# Shaping a helical minibinder against biotin carboxylase

Let us begin at the very tip of the target, where the chain ends in a phenylalanine, a flat, greasy ring that a helix can lean against. The target was a sequence listed as biotin carboxylase from Cyanobacteriota, possibly a single domain of it, and the binder was a helical protein of 91 residues.

Target sequence: MNFRAFYGVVMTVAIAIATWFWMPPAWAMTQITLSDLSYKDCPAEFSEGLVTSDGSGNPANCFIITGTAKNPTNKMVYDADVYGRIYDANDNNVLPNRTRVGKIDEVPPGESNFEVRISVPVNNPLPLSLKQFKASGFASAVRIEHF

Starting binder: MKEKEKIIKRILALLEKLAKYSPEFGKFREEMIENPYSDELDEVIYQTKKYASYYAQNYLPEIGDKKIRKFIRKTMKELFKDLRKLEKLLQ

Predicted complex (target, then binder):
């Protein structure tokens, strides 16, 4: 075995071992990568009389967050919770009392589009910045226990 | 202290006990703290029940120690009792 072939074999084995140790434990939820994040106005019928969901009761604007969800598994992921932070043009957090943004009912294997509706106080100036978005869900349908 | 706050305090303590066996229970504990309003708290309760059910169905039987399995199952029973009380208060 020449010098270059030996180092190639060693590096390949090290990479394979490292990837094996990154496998999630059986109790872990399935992680969904969210990318290509953007937002658009809700259809007008969802905007009338809207108030914020932060408990203040202030008037709100309705937006739909859009993007690409990547399910790295070969199984449908169910009830994926979406987490993230949303900032206004002044870098103020528009949802300061929560990190859960919404839910994706089903995320098929591979890449798919997703949409999540949000309410933002009318006095949070645009544009919005969407940061640290991630999701996780279940690799199978789960029946709620009756303990 | 309000009834809602007392129930949430008990739920957080139960999730902390379960977090020793899966960090996901610790995540749901933090989500309850971070999402105190009824329109999101209902969803956190639902997902907490789903994860606990998932764990009980898919991982709990794989734990070899009978005392640990019994402790987890008892703690989940108490957790679901308080989650149901909280759900009723949010209606």
């Amino acid at each position: 075995m020449n010098f270059r072939a030996f180092y190639g074999v060693v590096m390949t084995v090290a990479i394979a071992i490292a990837t094996w140790f990154w496998m999630p434990p059986a109790w872990a939820m399935t992680q969904i990568t969210l990318s290509d994040l953007s937002y658009k106005d809700c259809p007008a019928e969802f905007s009338e009389g809207l108030v914020t969901s932060d408990g203040s009761g202030n008037p709100a604007n309705c937006f739909i967050i859009t993007g690409t969800a990547k399910n790295p598994t070969n199984k449908m992921v169910y009830d994926a919770d979406v987490y993230g932070r949303i900032y206004d043009a002044n870098d103020n957090n528009v949802l300061p009392n929560r990190t859960r943004v919404g839910k994706i009912d089903e995320v098929p294997p591979g890449e798919s589009n997703f949409e999540v509706r949000i309410s933002v106080p009318v006095n949070n100036p645009l544009p919005l910045s969407l940061k640290q978005f991630k999701a996780s869900g279940f690799a199978s349908a789960v029946r709620i226990e009756h303990f | 202290m309000k009834e809602k706050e007392k129930i949430i305090k008990r739920i957080l303590a139960l999730l902390e006990k379960l977090a020793k066996y899966s960090p996901e229970f610790g995540k749901f504990r933090e989500e309850m703290i971070e999402n105190p309003y009824s329109d999101e708290l209902d969803e956190v309760i639902y997902q907490t029940k789903k994860y606990a059910s998932y764990y009980a169905q898919n991982y709990l039987p794989e734990i070899g120690d009978k005392k640990i399995r019994k402790f987890i199952r008892k703690t989940m029973k108490e957790l679901f009792k308080d989650l149901r009380k909280l759900e009723k208060l949010l209606q």

Every structure here was computed, and every effect on binding was judged from those models rather than measured.

At the start, the binder's fourth helix lay against that terminal ring, the target's F147. Its third helix ran along the target's F138 and V142 through E145, and the beginning of its second helix met the target's W27. A script chose the replacements, all in the binder, and each candidate was compared with the working design, the best one up to that point.

## N35→A, Q47→R and Y51→F

N35 had no steady contact, Q47 hydrogen-bonded to the target's D81, and Y51 touched the target's F138 while bonding to the backbone of its W27. Together, the replacements were predicted to improve binding, and this became the working design.

The binder shifted. R47 lay against the target's M29 and Y83, F51 stayed with F138, and A35 remained out of contact. The longer arginine may have suited the new position, but the credit belonged to the set.

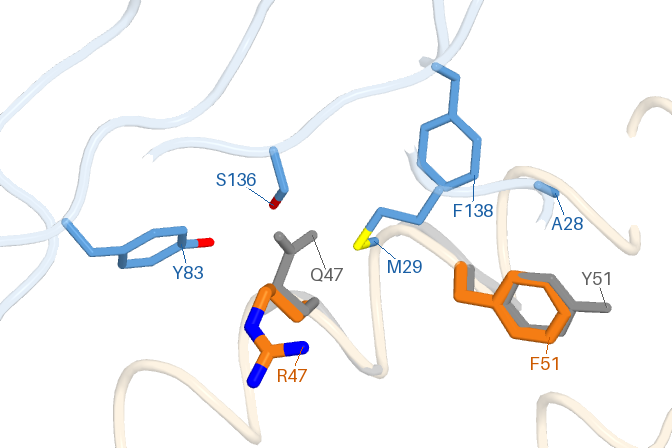
Q47→R and Y51→F near the target's M29, Y83 and F138, with old side chains gray, new ones orange and target residues blue. Throughout, dashed lines are the polar contacts of just the one model drawn; the text follows the consensus of the predictions, so the two can differ.

## F51→D, Y54→T and Q57→M

F51 and Y54 shared the target's F138, and Y54 also met its A28 and V142. Q57 hydrogen-bonded to the target's E145 and R143 backbone. The computed verdict was greatly reduced binding.

No reliable pose emerged. Removing two rings and putting a charge beside a greasy patch probably cost too much, and methionine could not reproduce glutamine's bonds.

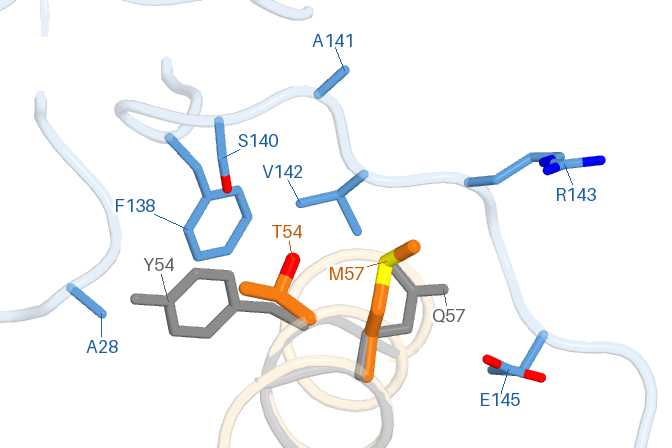
Y54→T and Q57→M with the target's F138, V142, R143 and E145.

## E24→V, E43→Y and K50→N

E24 gripped the target's W27 and A28, and E43 touched its Y83 and paired with its K134. K50 stretched over the target's F138, V142 and I144, bonding to D81 and the D79 backbone. We would expect this variant to bind far more weakly than the working design.

Its placement was uncertain. Asparagine has neither lysine's reach nor its charge, which offered one explanation among three.

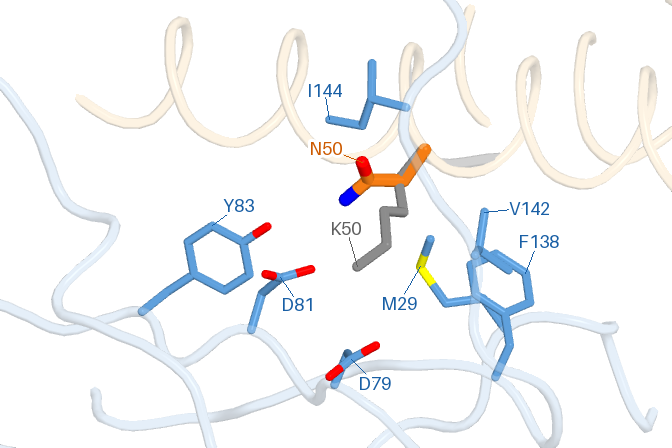
K50→N with the target's D79, D81, F138 and I144.

## E43→F, R47→V and A56→N

E43 and R47 both met the target's Y83, with E43 also reaching K134 and R47 reaching M29. A56 sat against the target's F147. The trio was predicted to weaken binding sharply.

The model could not settle on a complex. A lost salt bridge, a shortened side chain and a polar group beside the terminal ring were all plausible causes.

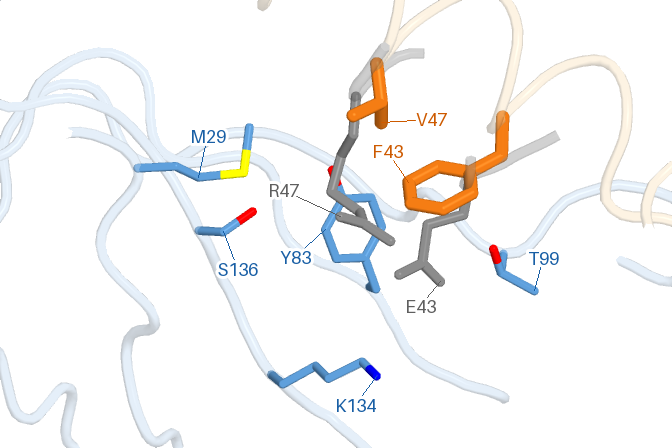
E43→F and R47→V with the target's M29, Y83 and K134.

## E24→W, F28→L and S53→G

E24 hydrogen-bonded to the target's A28 backbone, F28 touched its M29, and S53 lay along its I144 and bonded to the E145 backbone. The modelled verdict was much poorer binding.

Again no arrangement was convincing. Tryptophan may have crowded the target's loop, while glycine removed a hydroxyl and tends to loosen helices.

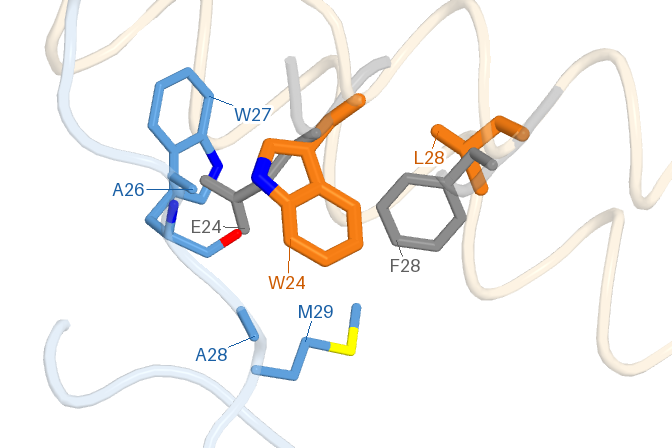
E24→W and F28→L with the target's W27, A28 and M29.

## F28→Y, R47→Q and M76→N

F28 and R47 both contacted the target's M29, R47 also met its Y83, and M76 rested on its F147. This candidate was expected to bind far less well.

Q47 hydrogen-bonded to the target's D81 and Y83, but Y28 only grazed M29, and N76 only grazed F147. The new bonds apparently did not make up for thinner nonpolar contact.

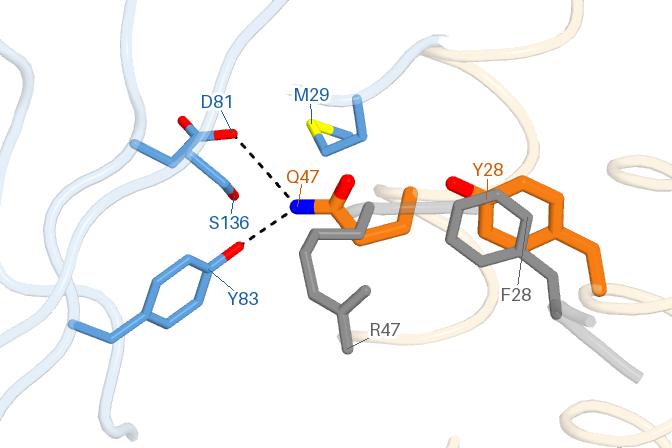
R47→Q and F28→Y with the target's M29, D81 and Y83.

## A56→Y

Here we had one replacement, at the alanine touching the target's F147. It was predicted to weaken binding severely.

No trustworthy pose remained. Setting one ring beside another sounds attractive, but there was probably no room for a tyrosine.

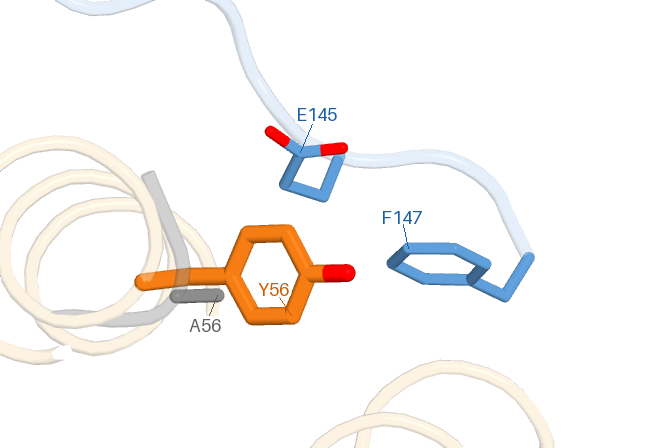
A56→Y with the target's E145 and F147.

## K50→R

K50 crossed the target's F138, V142 and I144, paired with its D81 and bonded to its D79 backbone. The computed verdict was improved binding, and R50 entered the working design.

Arginine gave up the D79 bond but kept the salt bridge and the nonpolar contacts. The pose shifted, letting the binder's K27 and E31 hydrogen-bond to the target's Y83. Arginine's broad, flat tip likely suited an acid bordered by greasy residues.

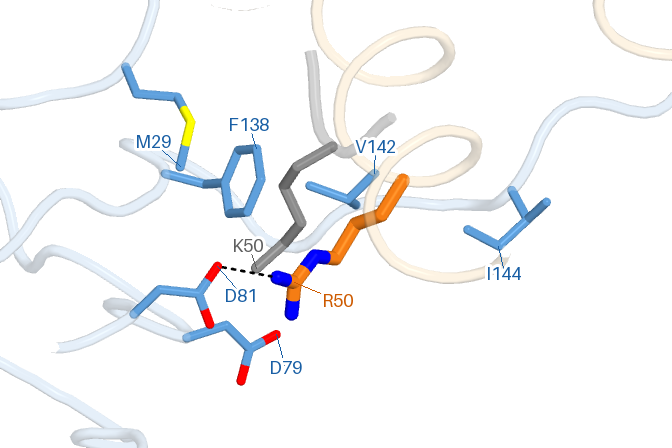
K50→R with the target's D81, F138, V142 and I144.

## E34→D, E40→K and Q57→L

E34 brushed the target's N97, E40 formed a salt bridge with its R98, and Q57 bonded to its R143 backbone and E145. The variant was expected to bind much more weakly than the working design.

It found no dependable placement. Lysine would bring a like charge toward the target's R98, and leucine cannot make side-chain hydrogen bonds, so either could have mattered.

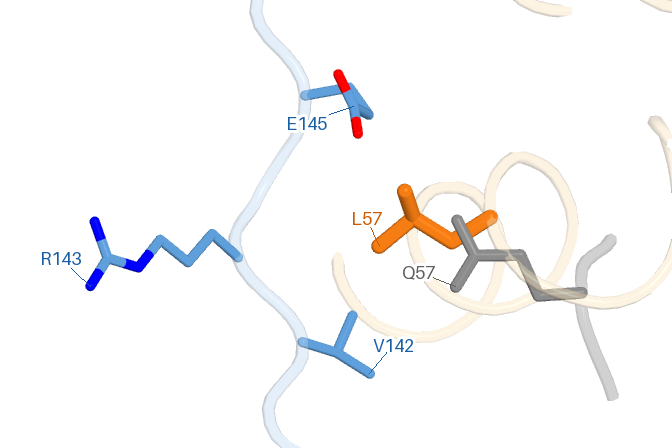
Q57→L with the target's V142, R143 and E145.

## Y37→M, A56→E and F80→M

Y37 skimmed the target's N97 and A56 skimmed its F147, while F80 covered both E145 and F147. These replacements were predicted to weaken binding greatly.

M37 still skimmed N97, and E56 and M80 both touched F147. However, position 80 lost the target's E145, as did the binder's S53 in its packing and Q57 in its hydrogen bond. Disturbing that acid's surroundings probably hurt.

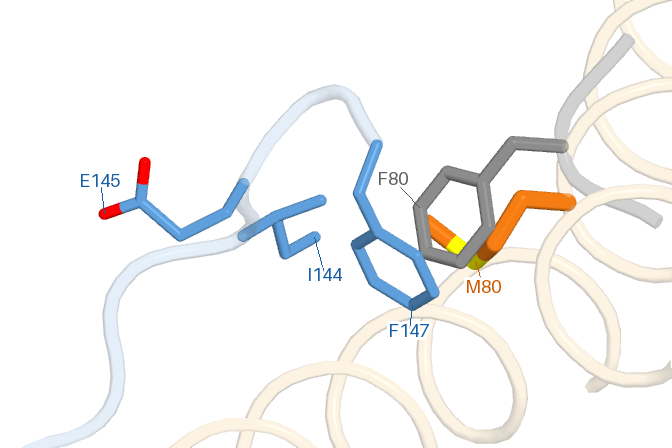
F80→M with the target's I144, E145 and F147.

## K27→M, Y54→R and K77→G

K27 bonded to the target's Y83, and K77 lay against its F147. Y54 covered the target's F138 and V142 and bonded to its A139 backbone. The modelled verdict was a steep drop in binding.

The complex was left unresolved. Arginine may have been a poor substitute for the ring, and glycine stripped a side chain from beside F147.

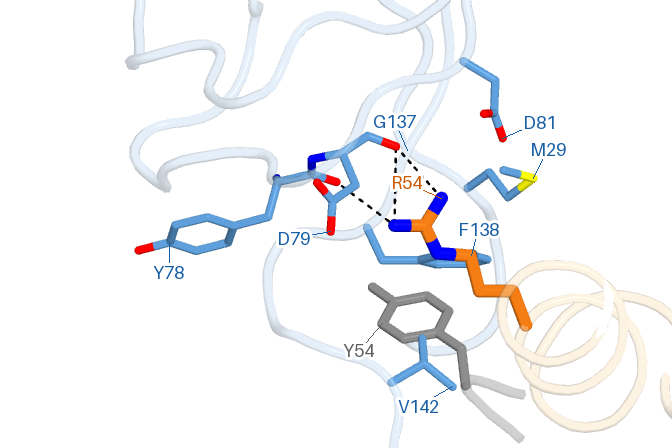
Y54→R with the target's D81, F138 and V142.

## M76→F

M76 rested against the target's F147. With phenylalanine there, the binder was expected to hold far more weakly.

F76 kept that contact, and the binder's R84 gained a bond to the F147 backbone. Yet far away, the binder's E24 lost hold of the target's W27 and A28. That loss may have been responsible, though the local contacts did not explain it.

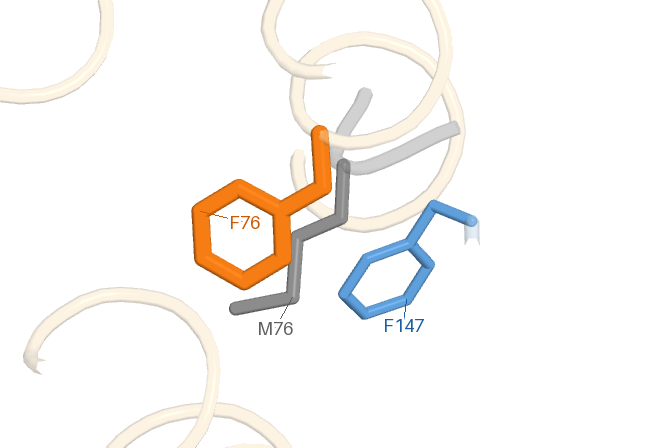
M76→F with the target's F147.

## Y37→L, Y54→K and A56→R

Y37 and A56 lightly touched the target's N97 and F147, respectively, while Y54 engaged its F138, A139 and V142. The combination was predicted to weaken binding drastically.

No credible pose appeared. Long, charged side chains probably suited neither the greasy patch at 54 nor the tight space at 56.

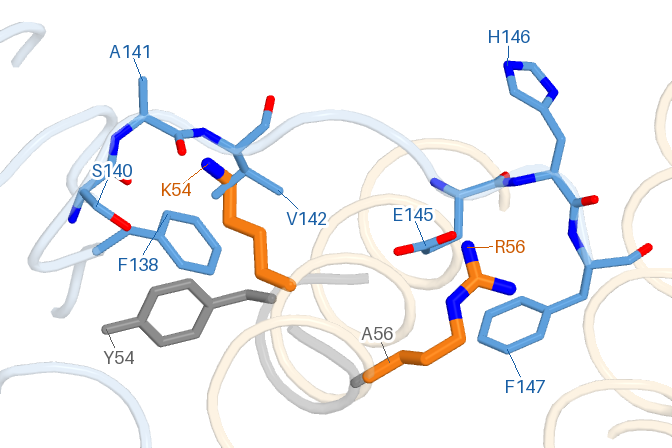
Y54→K and A56→R with the target's F138, V142 and F147.

## P23→V, E43→W and F51→L

P23 met the target's A26 and W27, E43 now paired with its R100, and F51 now sat against its A28 and M29. The computed verdict was strongly reduced binding.

V23 kept only A26, W43 touched D81 and R100 without a salt bridge, and L51 moved to F138. The binder's Y54 and Y59 also lost bonds to the target's backbone. The added bulk seemed a poor exchange for these specific interactions.

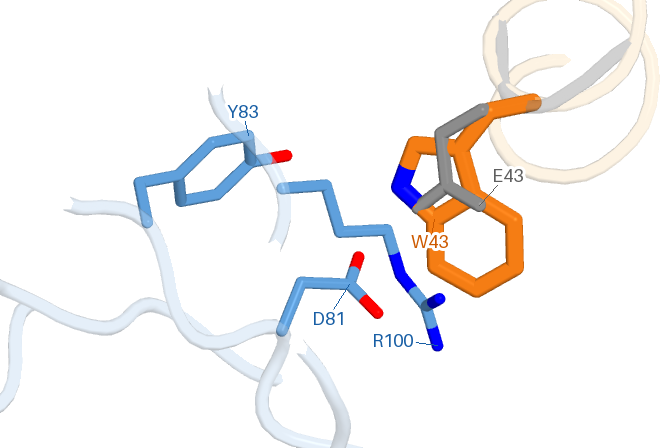
E43→W with the target's D81, Y83 and R100.

## E24→D, Y59→R and F80→M

E24 held the target's W27 through M29, Y59 touched its A28 and bonded to that backbone, and F80 spanned its E145 and F147. This variant was expected to show weaker binding than the working design.

D24 preserved the glutamate's contacts, and R59 moved its bond to the target's W27 backbone. M80 again lacked contact with E145, as did the binder's S53, hinting that the ring at 80 helped seat this region.

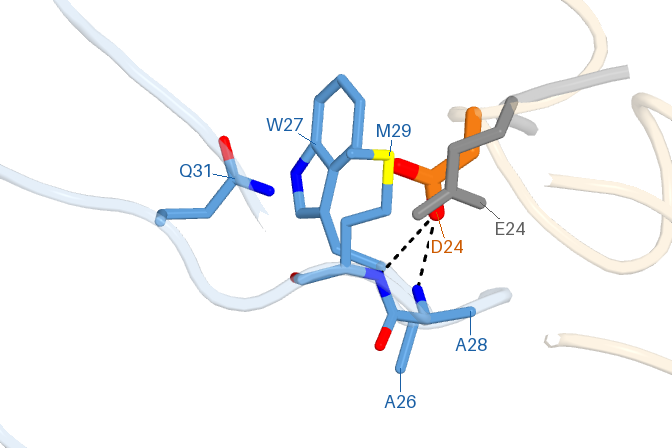
E24→D with the target's W27, A28 and M29.

## K27→F, M76→F and K85→E

K27 hydrogen-bonded to the target's Y83, M76 touched its F147, and K85 had no lasting contact. The set was predicted to improve binding and became the working design.

F27 lay against Y83, F76 against F147, and the binder's R84 bonded to the F147 backbone. The binder's E31 lost its bond to Y83, and R47 a salt bridge to D81. Notice that M76→F had fared badly alone, so its companions mattered. The new ring contact at 27 was a plausible reason, but was never isolated.

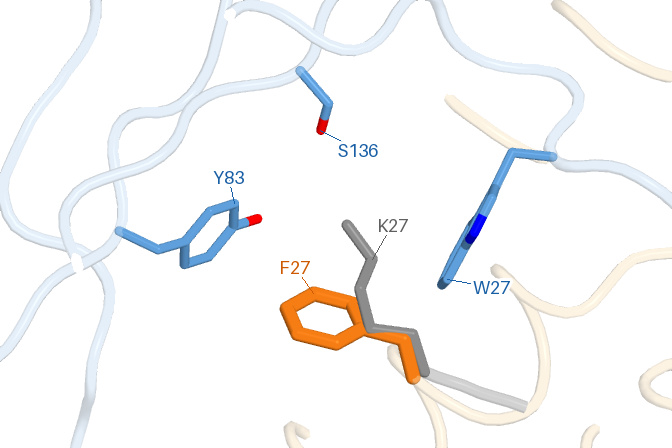
K27→F with the target's W27, Y83 and S136.

## Y37→F

Y37 bonded to the target's N97 through its own backbone. The modelled verdict was essentially unchanged binding, and the tyrosine stayed.

F37 made the same bond, suggesting that the hydroxyl contributed little.

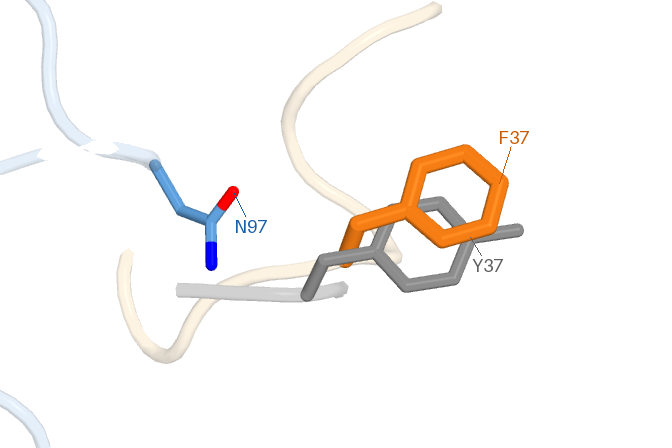
Y37→F with the target's N97.

## F51→I, F76→T and F80→I

F51 touched the target's A28 and M29, while F76 and F80 flanked its F147, with F80 also meeting E145. This candidate was expected to bind far more weakly.

Its pose could not be pinned down. Three broad rings had become smaller, beta-branched side chains, which probably left gaps and suited the helices less well.

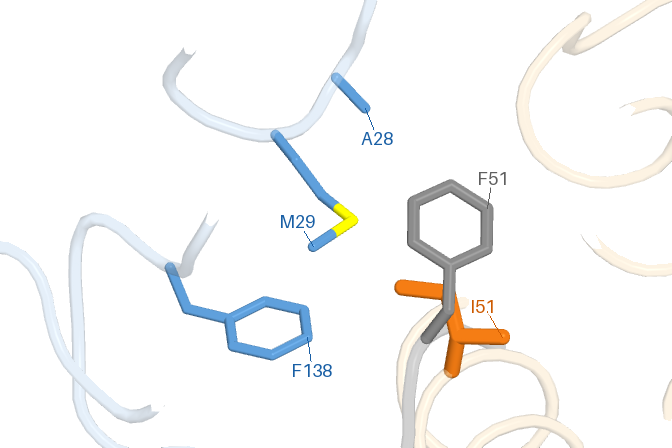
F51→I with the target's A28, M29 and F138.

## R84→L

R84 hydrogen-bonded to the target's F147 backbone. Replacing it was predicted to have little effect on binding, and the arginine was retained.

L84 made no steady contact, so that bond was apparently dispensable.

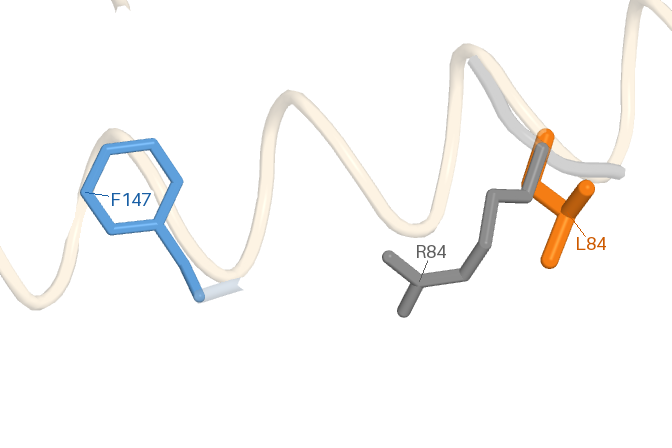
R84→L with the target's F147.

## What this target wants

The best design carried K27→F, N35→A, Q47→R, K50→R, Y51→F, M76→F and K85→E. Its modelled interface was confident, and its predicted binding was far better than at the start.

Final binder: MKEKEKIIKRILALLEKLAKYSPEFGFFREEMIEAPYSDELDEVIYRTKRFASYYAQNYLPEIGDKKIRKFIRKTFKELFKDLRELEKLLQ

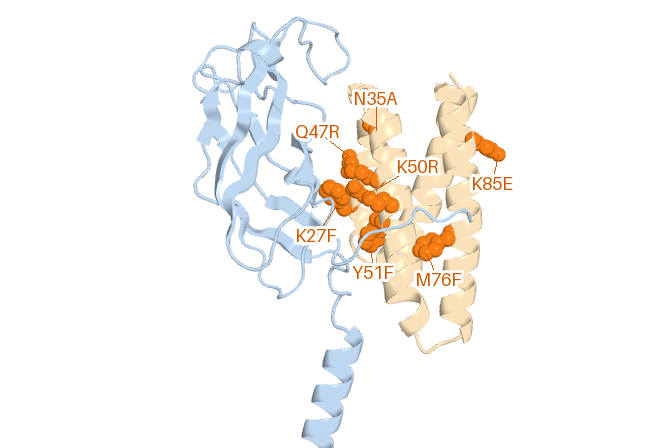
The whole final complex, with the target pale blue, the binder pale orange and side chains changed from the start as orange spheres.

The predictions favored a third helix carrying arginine at 50, to pair with the target's D81 while covering F138, V142 and I144, and a small residue at 56 beside the target's F147. Single replacements supported both choices.

The remaining preferences came from grouped replacements and were less certain. The models favored rings at binder positions 51 and 54, against the target's A28–M29 and F138–V142 patches, and at 80, against its E145 and F147. Phenylalanines at 27 and 76 worked as part of one set. Polar anchors completed the interface: the binder's E24 on the target's A28–M29 backbone, S53 and Q57 around its E145, R47 at its Y83, and E40 and E43 facing its R98 and R100.

The binder's hydroxyl at 37 and arginine at 84 looked optional. The predictions argued against bulk at 56, against shrinking or charging the central rings, and against trading polar anchors for greasy side chains. They also warned against judging a replacement by its nearest contact, since a change at one end of this interface could loosen the other.